A lone arginine projects from a helix rich in glutamates, close to a patch of nonpolar side chains. This is the site that a nanobody (VHH) of 123 residues is modelled against, on the Legionella enzyme 8-oxo-dGTP diphosphatase. All structures and binding effects described here are inferred by computation, and none is measured.

Target sequence: MKVAVAVITDARQRILITQRSQKTTHAGYWEFPGGKLEAGEEATLALIREIEEEVGLEVLHYTFLGEVNHTYSQHRVSLLIYHVDKFSGEAYPREGQMDLRWVDANSLQQFAFPAANLEIIKLLKKQHIIYR

Starting nanobody: QVQLVESGGGLVQAGGSLRLSCAASGSVSSIIIMGWYRQAPGKERELVAAITRRGVTFYADSVKGRFTISRDNAKNTVYLQMNSLKPEDTAVYYCNFDILRRSGGRRSSRKYWGKGTPVTVSS

Modelled complex:
Amino acid sequence: MKVAVAVITDARQRILITQRSQKTTHAGYWEFPGGKLEAGEEATLALIREIEEEVGLEVLHYTFLGEVNHTYSQHRVSLLIYHVDKFSGEAYPREGQMDLRWVDANSLQQFAFPAANLEIIKLLKKQHIIYR
Amino acid sequence: QVQLVESGGGLVQAGGSLRLSCAASGSVSSIIIMGWYRQAPGKERELVAAITRRGVTFYADSVKGRFTISRDNAKNTVYLQMNSLKPEDTAVYYCNFDILRRSGGRRSSRKYWGKGTPVTVSS
């Protein structure tokens, strides 16, 4: 299963995170916006679709950062990570997220993330998107 | 209720040009992505080009510099200008729209596909 994930930064270098709804696994945990690729869907088009669906932003510029592979109990997930540094619109929760925040990179450790998302934070350090 | 109608396909000599168009009929609120895919016999369907609401474009490497995608928001129509056509461009071309829909107080997108328009490029 492939998932497109967006690390969205604003002009102040803050990172957008959303809080998972109570109706999902890891309810109340935080995550980067994203979603599953549909059959035959290009990852970048999935990225754009999911960001508009979830937080209402229109992507203007992105770069691929890397892939994170994670194994849950009986299935494997491939996270395709993109840095989005230009967009249009104002972010808000559109898919029932409990909360949405722009956070400084140094504050990411204050939030509870699922294990796969912690790997994304490691990737961000490697790619110099956030302080090490 | 949304139907996509392609036009502009046909037979053309190598080096020639064609312009495909695809329009959505029915009541359409918000089209996130308009795109063109193609499928040659015995091959999987592949992305050719796509364009977002804000004009960000995507092209397959095999068509960059030869094909240009554009959209007309007033007509809910996407175009594909195909120049310098090669025999390997021979395929059925499908348009695809991602349309934002509201369902139960949430917004989600749904993909709509045209029936396809054949393009044959002879050598």
């Amino acid at each position: 299963m492939k998932v497109a994930v967006a690390v969205i930064t604003d002009a102040r270098q803050r990172i957008l995170i959303t809080q998972r709804s109570q109706k999902t696994t890891h309810a109340g945990y935080w995550e980067f916006p994203g979603g599953k690729l549909e059959a035959g869907e290009e990852a970048t088009l999935a990225l754009i679709r999911e960001i508009e669906e979830e937080v209402g932003l229109e992507v203007l510029h992105y770069t691929f950062l890397g892939e994170v592979n994670h194994t849950y109990s009986q299935h494997r997930v491939s996270l395709l990570i993109y840095h989005v540094d230009k967009f249009s619109g104002e972010a808000y929760p559109r898919e029932g997220q409990m909360d949405l925040r722009w956070v400084d990179a140094n504050s990411l450790q204050q939030f509870a993330f699922p294990a796969a998302n912690l790997e994304i934070i490691k990737l961000l350090k490697k790619q110099h998107i956030i302080y090490r | 209720q949304v139907q996509l109608v392609e036009s502009g396909g046909g037979l053309v000599q190598a080096g020639g040009s064609l312009r495909l168009s695809c329009a959505a009929s029915g009541s359409v609120s918000s089209i996130i992505i308009m795109g063109w895919y193609r499928q040659a016999p015995g091959k999987e369907r592949e992305l050719v080009a796509a364009i977002t609401r804000r004009g960000v474009t995507f092209y397959a490497d095999s068509v960059k510099g030869r094909f240009t995608i554009s959209r007309d928001n007033a007509k809910n129509t996407v175009y594909l200008q195909m120049n310098s056509l090669k025999p390997e461009d021979t395929a059925v071309y499908y348009c695809n729209f991602d349309i934002l829909r509201r369902s139960g107080g949430r917004r989600s997108s749904r993909k709509y596909w045209g029936k396809g328009t054949p393009v044959t490029v002879s050598s």

Numbering runs sequentially along each chain, not by an antibody scheme. The target's arginine is R49, and its helix also bears T44, L45, I48, E52 and E53. Target E58, V59, L60 and Y62 lie in strands, and E38, E41, E42, R94 and E95 in loops. Each step makes changes to the incumbent, the best nanobody so far, which is initially the starting design.

## Step 1: R53Q

Nanobody R53, in CDR2, forms salt bridges with target E52 and E58. Does R53Q show enhanced affinity over the incumbent?

Prediction: No, affinity is diminished, and the incumbent stays. The glutamine only grazes target E58, while nanobody R54 gains packing against target S88. The likely cost is that the salt bridges go and no hydrogen bond takes their place.

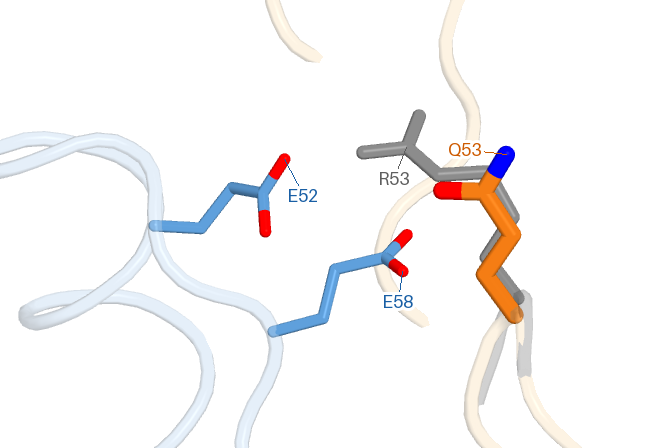
Nanobody R53Q beside target E52 and E58, with the old side chain gray, the new one orange and target residues blue. In every panel, a dashed line is a polar contact in that particular model; some don't hold up in repeat predictions, and the text doesn't count them.

## Step 2: L100T

Nanobody L100, in CDR3, packs against target E53. Does the L100T variant bind better or worse than the incumbent?

Prediction: Far worse, so the change is dropped. The complex no longer settles into a reliable arrangement, leaving no new contacts to read. Threonine is shorter and more polar than leucine, and may be unable to cover the glutamate's carbon stem or support the loop.

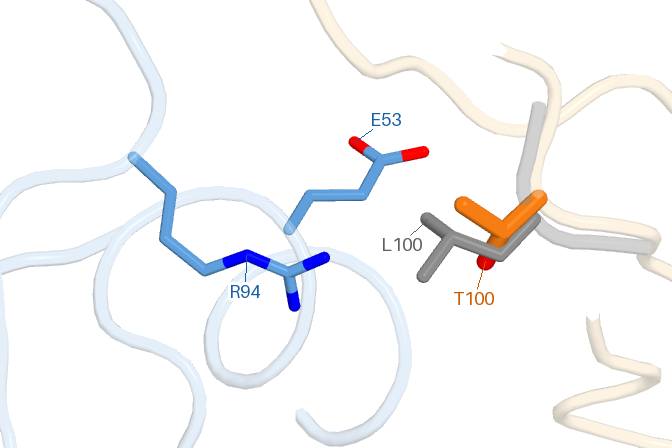
Nanobody L100T with target E53 and R94.

## Step 3: I32N

Nanobody I32, in CDR1, rests against E52 on the target helix. Would I32N bind less well than the incumbent?

Prediction: Yes, much less well, and isoleucine stays. The model cannot place this variant on the target with confidence. Although the neighbouring glutamate is charged, the position seems to need isoleucine's branched, nonpolar shape, which a small amide cannot supply.

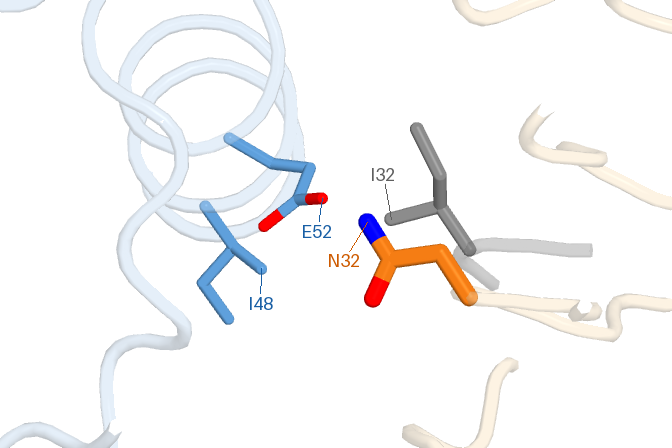
Nanobody I32N with target I48 and E52.

## Step 4: S108G

Nanobody S108, in CDR3, makes only glancing contact with target E53. Where does S108G land relative to the incumbent?

Prediction: Above it, and this variant becomes the incumbent. The glycine merely brushes target E53, R94 and E95, but its neighbours gain contacts. Nanobody L100 packs against target R94, nanobody R101 makes a backbone hydrogen bond with that same residue, and nanobody K111 adds a salt bridge to target E38. Nanobody R107 also leaves target R94, separating like charges. Glycine's flexible backbone probably lets CDR3 settle into a better fit.

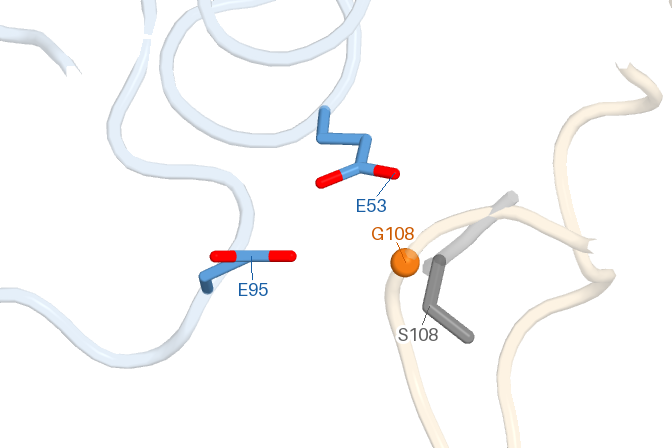
Nanobody S108G with target E53 and E95.

## Step 5: I33L and G108Q

Nanobody I33, in CDR1, packs against target L45 and I48, while nanobody G108 lightly touches target E53, R94 and E95. What happens to binding with I33L and G108Q together?

Prediction: It gets weaker, and neither change is kept. The leucine retains isoleucine's partners, and the glutamine just grazes target E53. Nanobody L100 and R101 lose their contacts with target R94, and nanobody R107 returns close to that like charge. Nanobody S109 also loses a hydrogen bond to target E53. This looks like a reversal of the rearrangement that glycine allowed, though a cost from I33L cannot be excluded.

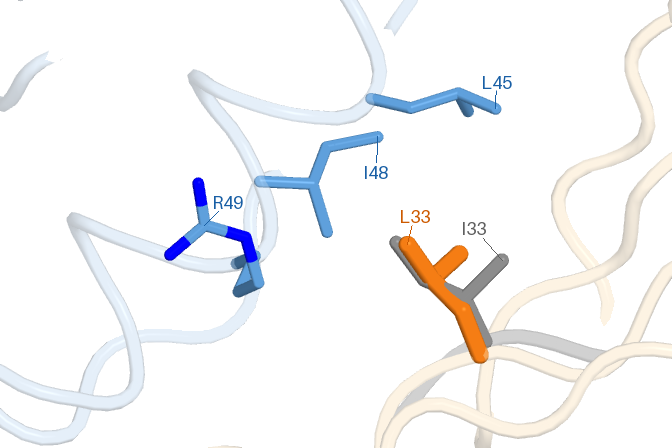
Nanobody I33L with target L45, I48 and R49.

## Step 6: V56T and R106P

Nanobody V56, in CDR2, packs against target L60, and nanobody R106, in CDR3, has no lasting contact with the target. Do V56T and R106P together enhance affinity over the incumbent?

Prediction: No, affinity falls, and both are discarded. Neither new residue holds a contact with the target. Threonine swaps a valine methyl for a hydroxyl, plausibly a poor match for a leucine, while proline may constrain CDR3. The pair does not reveal which matters more.

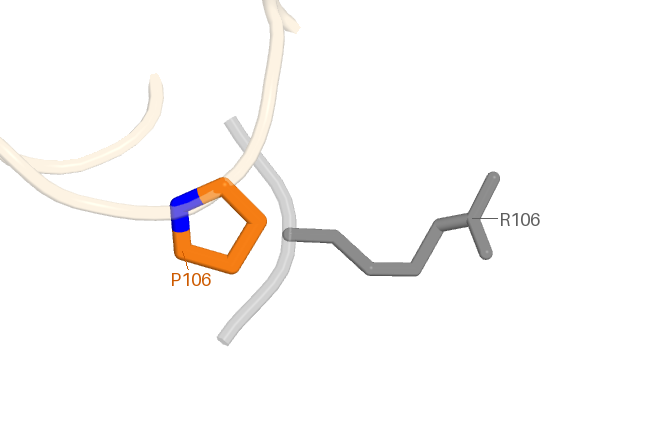
Nanobody R106P, with no target residue near enough to be drawn.

## Step 7: V56L

Nanobody V56 still sits against L60 on the target's strand. Is V56L a better or a worse binder than the incumbent?

Prediction: Better; binding improves, and V56L is carried forward. The leucine packs against target V59 and Y62 as well as L60. Its extra reach probably buries more of this nonpolar patch, which fits the loss of contact with polar threonine in the previous step.

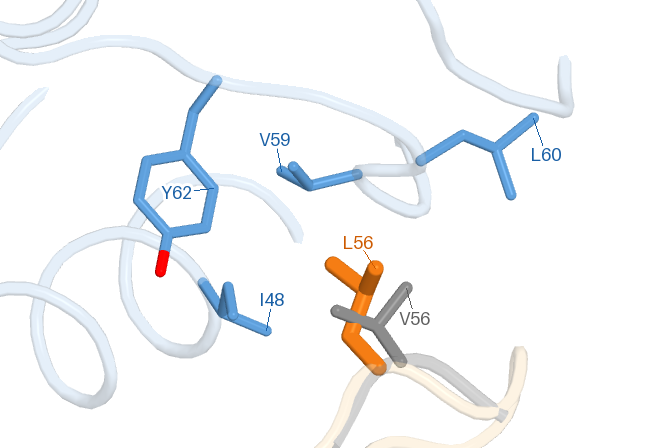
Nanobody V56L with target I48, V59, L60 and Y62.

## Step 8: S103T

Nanobody S103, in CDR3, makes no persistent contact with the target. Would S103T bind less well than the incumbent?

Prediction: No, about as well, so the incumbent is unchanged. The threonine skims target Y92 and R94. An added methyl at the edge of the interface apparently buries too little surface to matter.

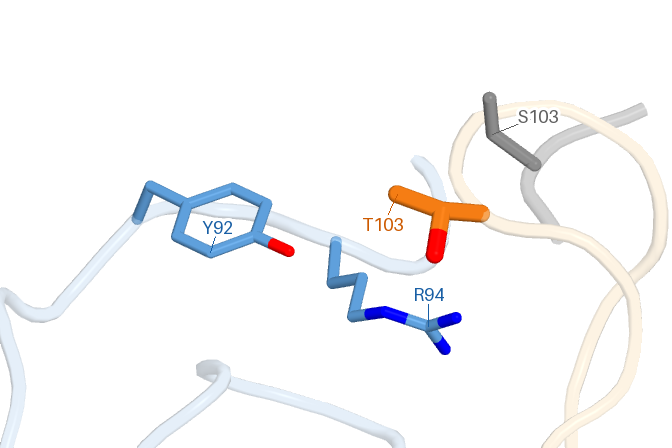
Nanobody S103T with target Y92 and R94.

## Step 9: I32Y and R102Q

Nanobody I32 packs against target E52, and nanobody R102, in CDR3, grazes target R94. Where does the variant with I32Y and R102Q land relative to the incumbent?

Prediction: Far below it, and neither change survives. The tyrosine packs against target E52 and E58, and the glutamine still grazes target R94. Nanobody L100 gains packing on target E52, and nanobody R110 a salt bridge with target E53. However, nanobody I33 loses target L45, nanobody R53 loses its salt bridge to target E52, and nanobody D98 stops packing on target R49. The bulky ring may push its neighbours out of position, although its effect is not separated from that of R102Q.

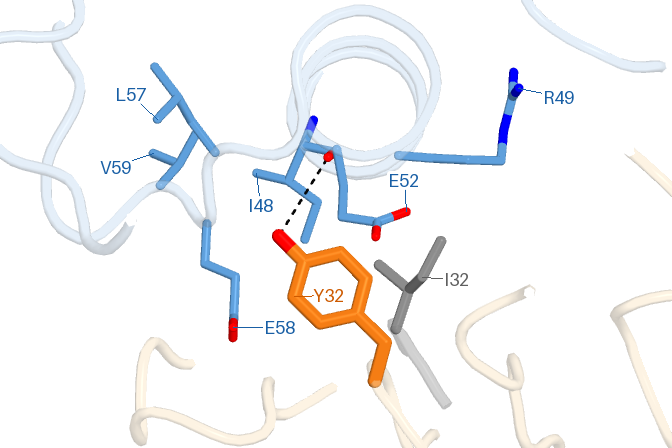
Nanobody I32Y with target I48, R49, E52, L57, E58 and V59.

## Step 10: R53N

Nanobody R53 forms salt bridges with target E52 and E58 and also packs against the latter. What happens to binding with R53N?

Prediction: It is roughly unchanged, and arginine stays. The asparagine hydrogen-bonds to target E52 and E58 and keeps the packing. A well-placed neutral donor can apparently stand in for the positive charge. Glutamine made no such bonds in step 1, though it was tried in an earlier design.

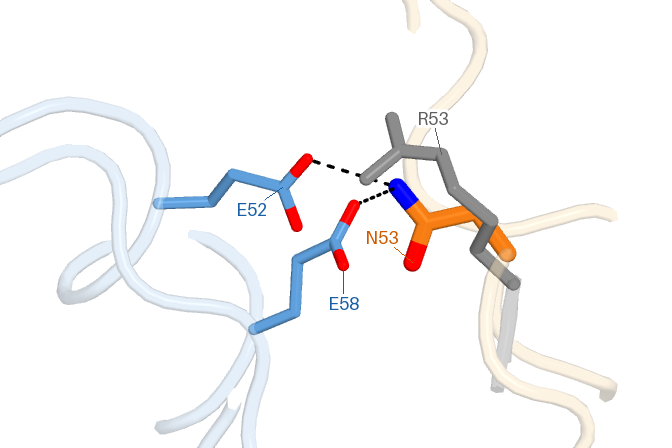
Nanobody R53N with target E52 and E58.

## Step 11: S109R

Nanobody S109, in CDR3, packs against target E53 and hydrogen-bonds to it through both backbone and side chain. Does S109R have enhanced affinity over the incumbent?

Prediction: No, affinity is comparable, and the change is not adopted. The arginine finds no stable partner on the target. Instead, nanobody R101 forms a salt bridge with target E53, nanobody S103 bonds to the backbone of target R94, and nanobody L100 packs on target E52. Contacts are lost between nanobody I33 and target I48, nanobody D98 and target R49, and nanobody G108 and target E95. The loop seems to trade one set of interactions for another of similar worth.

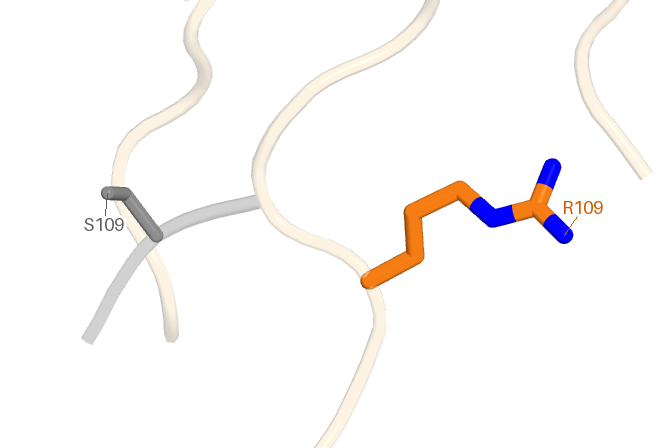
Nanobody S109R, with the old binder laid onto the new pose and no target residue close enough to draw.

## Step 12: R54A and D98V

Nanobody R54, in CDR2, packs against target E58 and L60 and forms a salt bridge with that glutamate. Nanobody D98, in CDR3, packs against target R49 and forms a salt bridge with it, but also lies near the like charge of target E41. With R54A and D98V, is binding better or worse than the incumbent's?

Prediction: Better, and both changes enter the incumbent. The alanine packs against target E58 and makes a backbone hydrogen bond with it, while the valine keeps the packing on target R49. Nanobody L100 gains contact with target E52, and nanobody K111 stops packing on target E38. Relief of repulsion near target E41 and a closer approach by CDR2 may outweigh the lost salt bridges, but neither change can be credited alone.

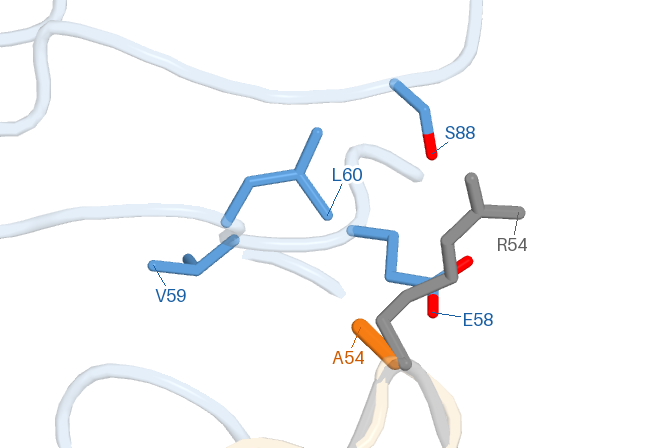
Nanobody R54A with target E58, V59, L60 and S88.

## Step 13: I32K

Nanobody I32 now packs against target R49 and E52. Would I32K bind less well than the incumbent?

Prediction: Yes, far less well, and it is set aside. The lysine packs on target E52 and forms a salt bridge with it, but loses the packing on target R49. Nanobody S109 picks up contact with that arginine, while nanobody R101 loses its backbone hydrogen bond to target R94. As with asparagine and tyrosine, the likely problem is the loss of a compact nonpolar fit, which a new charge pair does not repay.

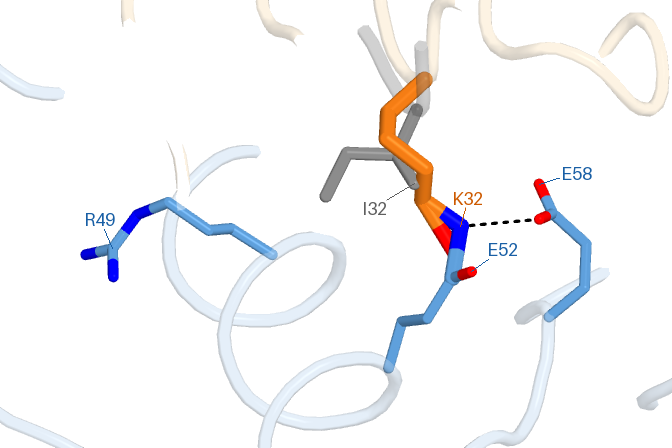
Nanobody I32K with target R49, E52 and E58.

## Step 14: F58S

Nanobody F58, in CDR2, lies across target T44, L45, I48 and Y62. Where does F58S land relative to the incumbent?

Prediction: On par, so phenylalanine remains. The serine only brushes target T44. The contacts do not explain why losing so much packing costs so little.

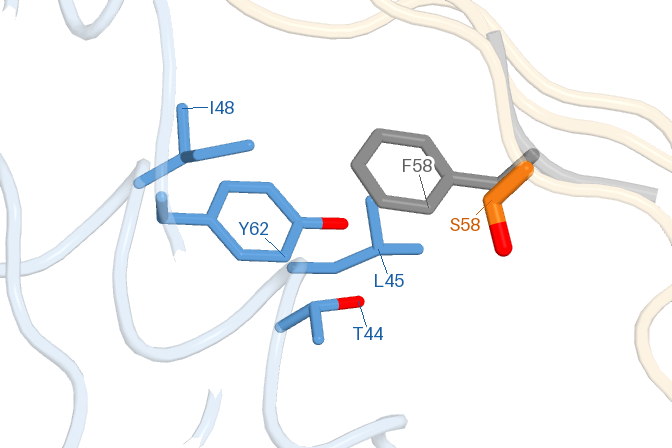
Nanobody F58S with target T44, L45, I48 and Y62.

## Step 15: R53S and R102K

Nanobody R53 still forms salt bridges with target E52 and E58, while nanobody R102 now has no regular contact with the target. What happens to binding with R53S and R102K?

Prediction: Very little, and the incumbent stands. The serine hydrogen-bonds to target E58, and the lysine grazes target R94. Together with R53N, this suggests that a hydrogen bond to target E58 can suffice, although here R102K could mask a difference.

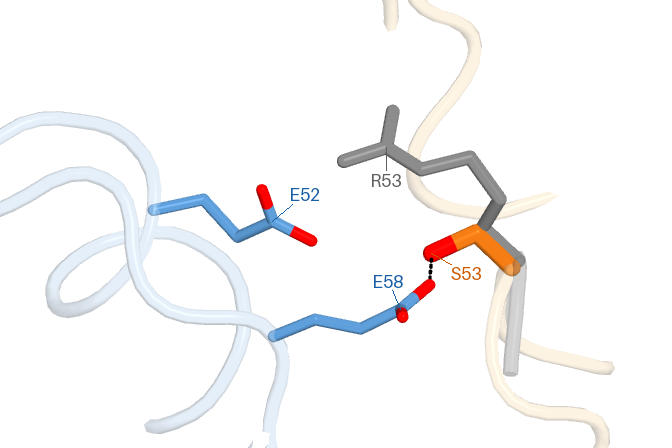
Nanobody R53S with target E52 and E58.

## What the target wants

The best design overall is the incumbent from step 12, carrying R54A, V56L, D98V and S108G. It is predicted to bind far better than the starting nanobody, with a confidently modelled interface.

Final nanobody: QVQLVESGGGLVQAGGSLRLSCAASGSVSSIIIMGWYRQAPGKERELVAAITRAGLTFYADSVKGRFTISRDNAKNTVYLQMNSLKPEDTAVYYCNFVILRRSGGRRGSRKYWGKGTPVTVSS

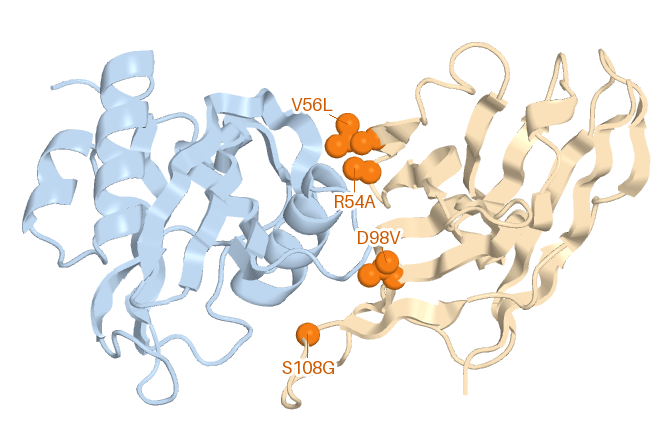
The whole final complex, with the target pale blue, the nanobody pale orange and side chains that differ from the start as orange spheres.

The predictions favor nonpolar packing, even on this acidic surface. Nanobody I32, against target R49 and E52, and nanobody L100, against target E52, E53 and R94, appear to carry the interface and suit branched, nonpolar side chains. Leucine is favored at nanobody position 56, where it covers target V59, L60 and Y62. Nanobody I33, L47, A50 and T52 pack around target L45 and I48, but none is tested alone.

The predictions also favor glycine at nanobody position 108, and the uncharged pair A54 and V98, judged together. Nanobody position 53 seems to need a side chain that bonds to target E58, whether charged or neutral. Nanobody K111 pairs with target E38 and E41, though its importance is untested, while nanobody F58, S103 and S109 each tolerate the replacement tried.

The modelled results argue against polar or charged residues at nanobody position 32, and probably bulky ones too, and against threonine at position 100 or glutamine at position 53. They also suggest keeping like charges away from target E41 and R94, and never accepting an extra salt bridge at the expense of a good nonpolar fit.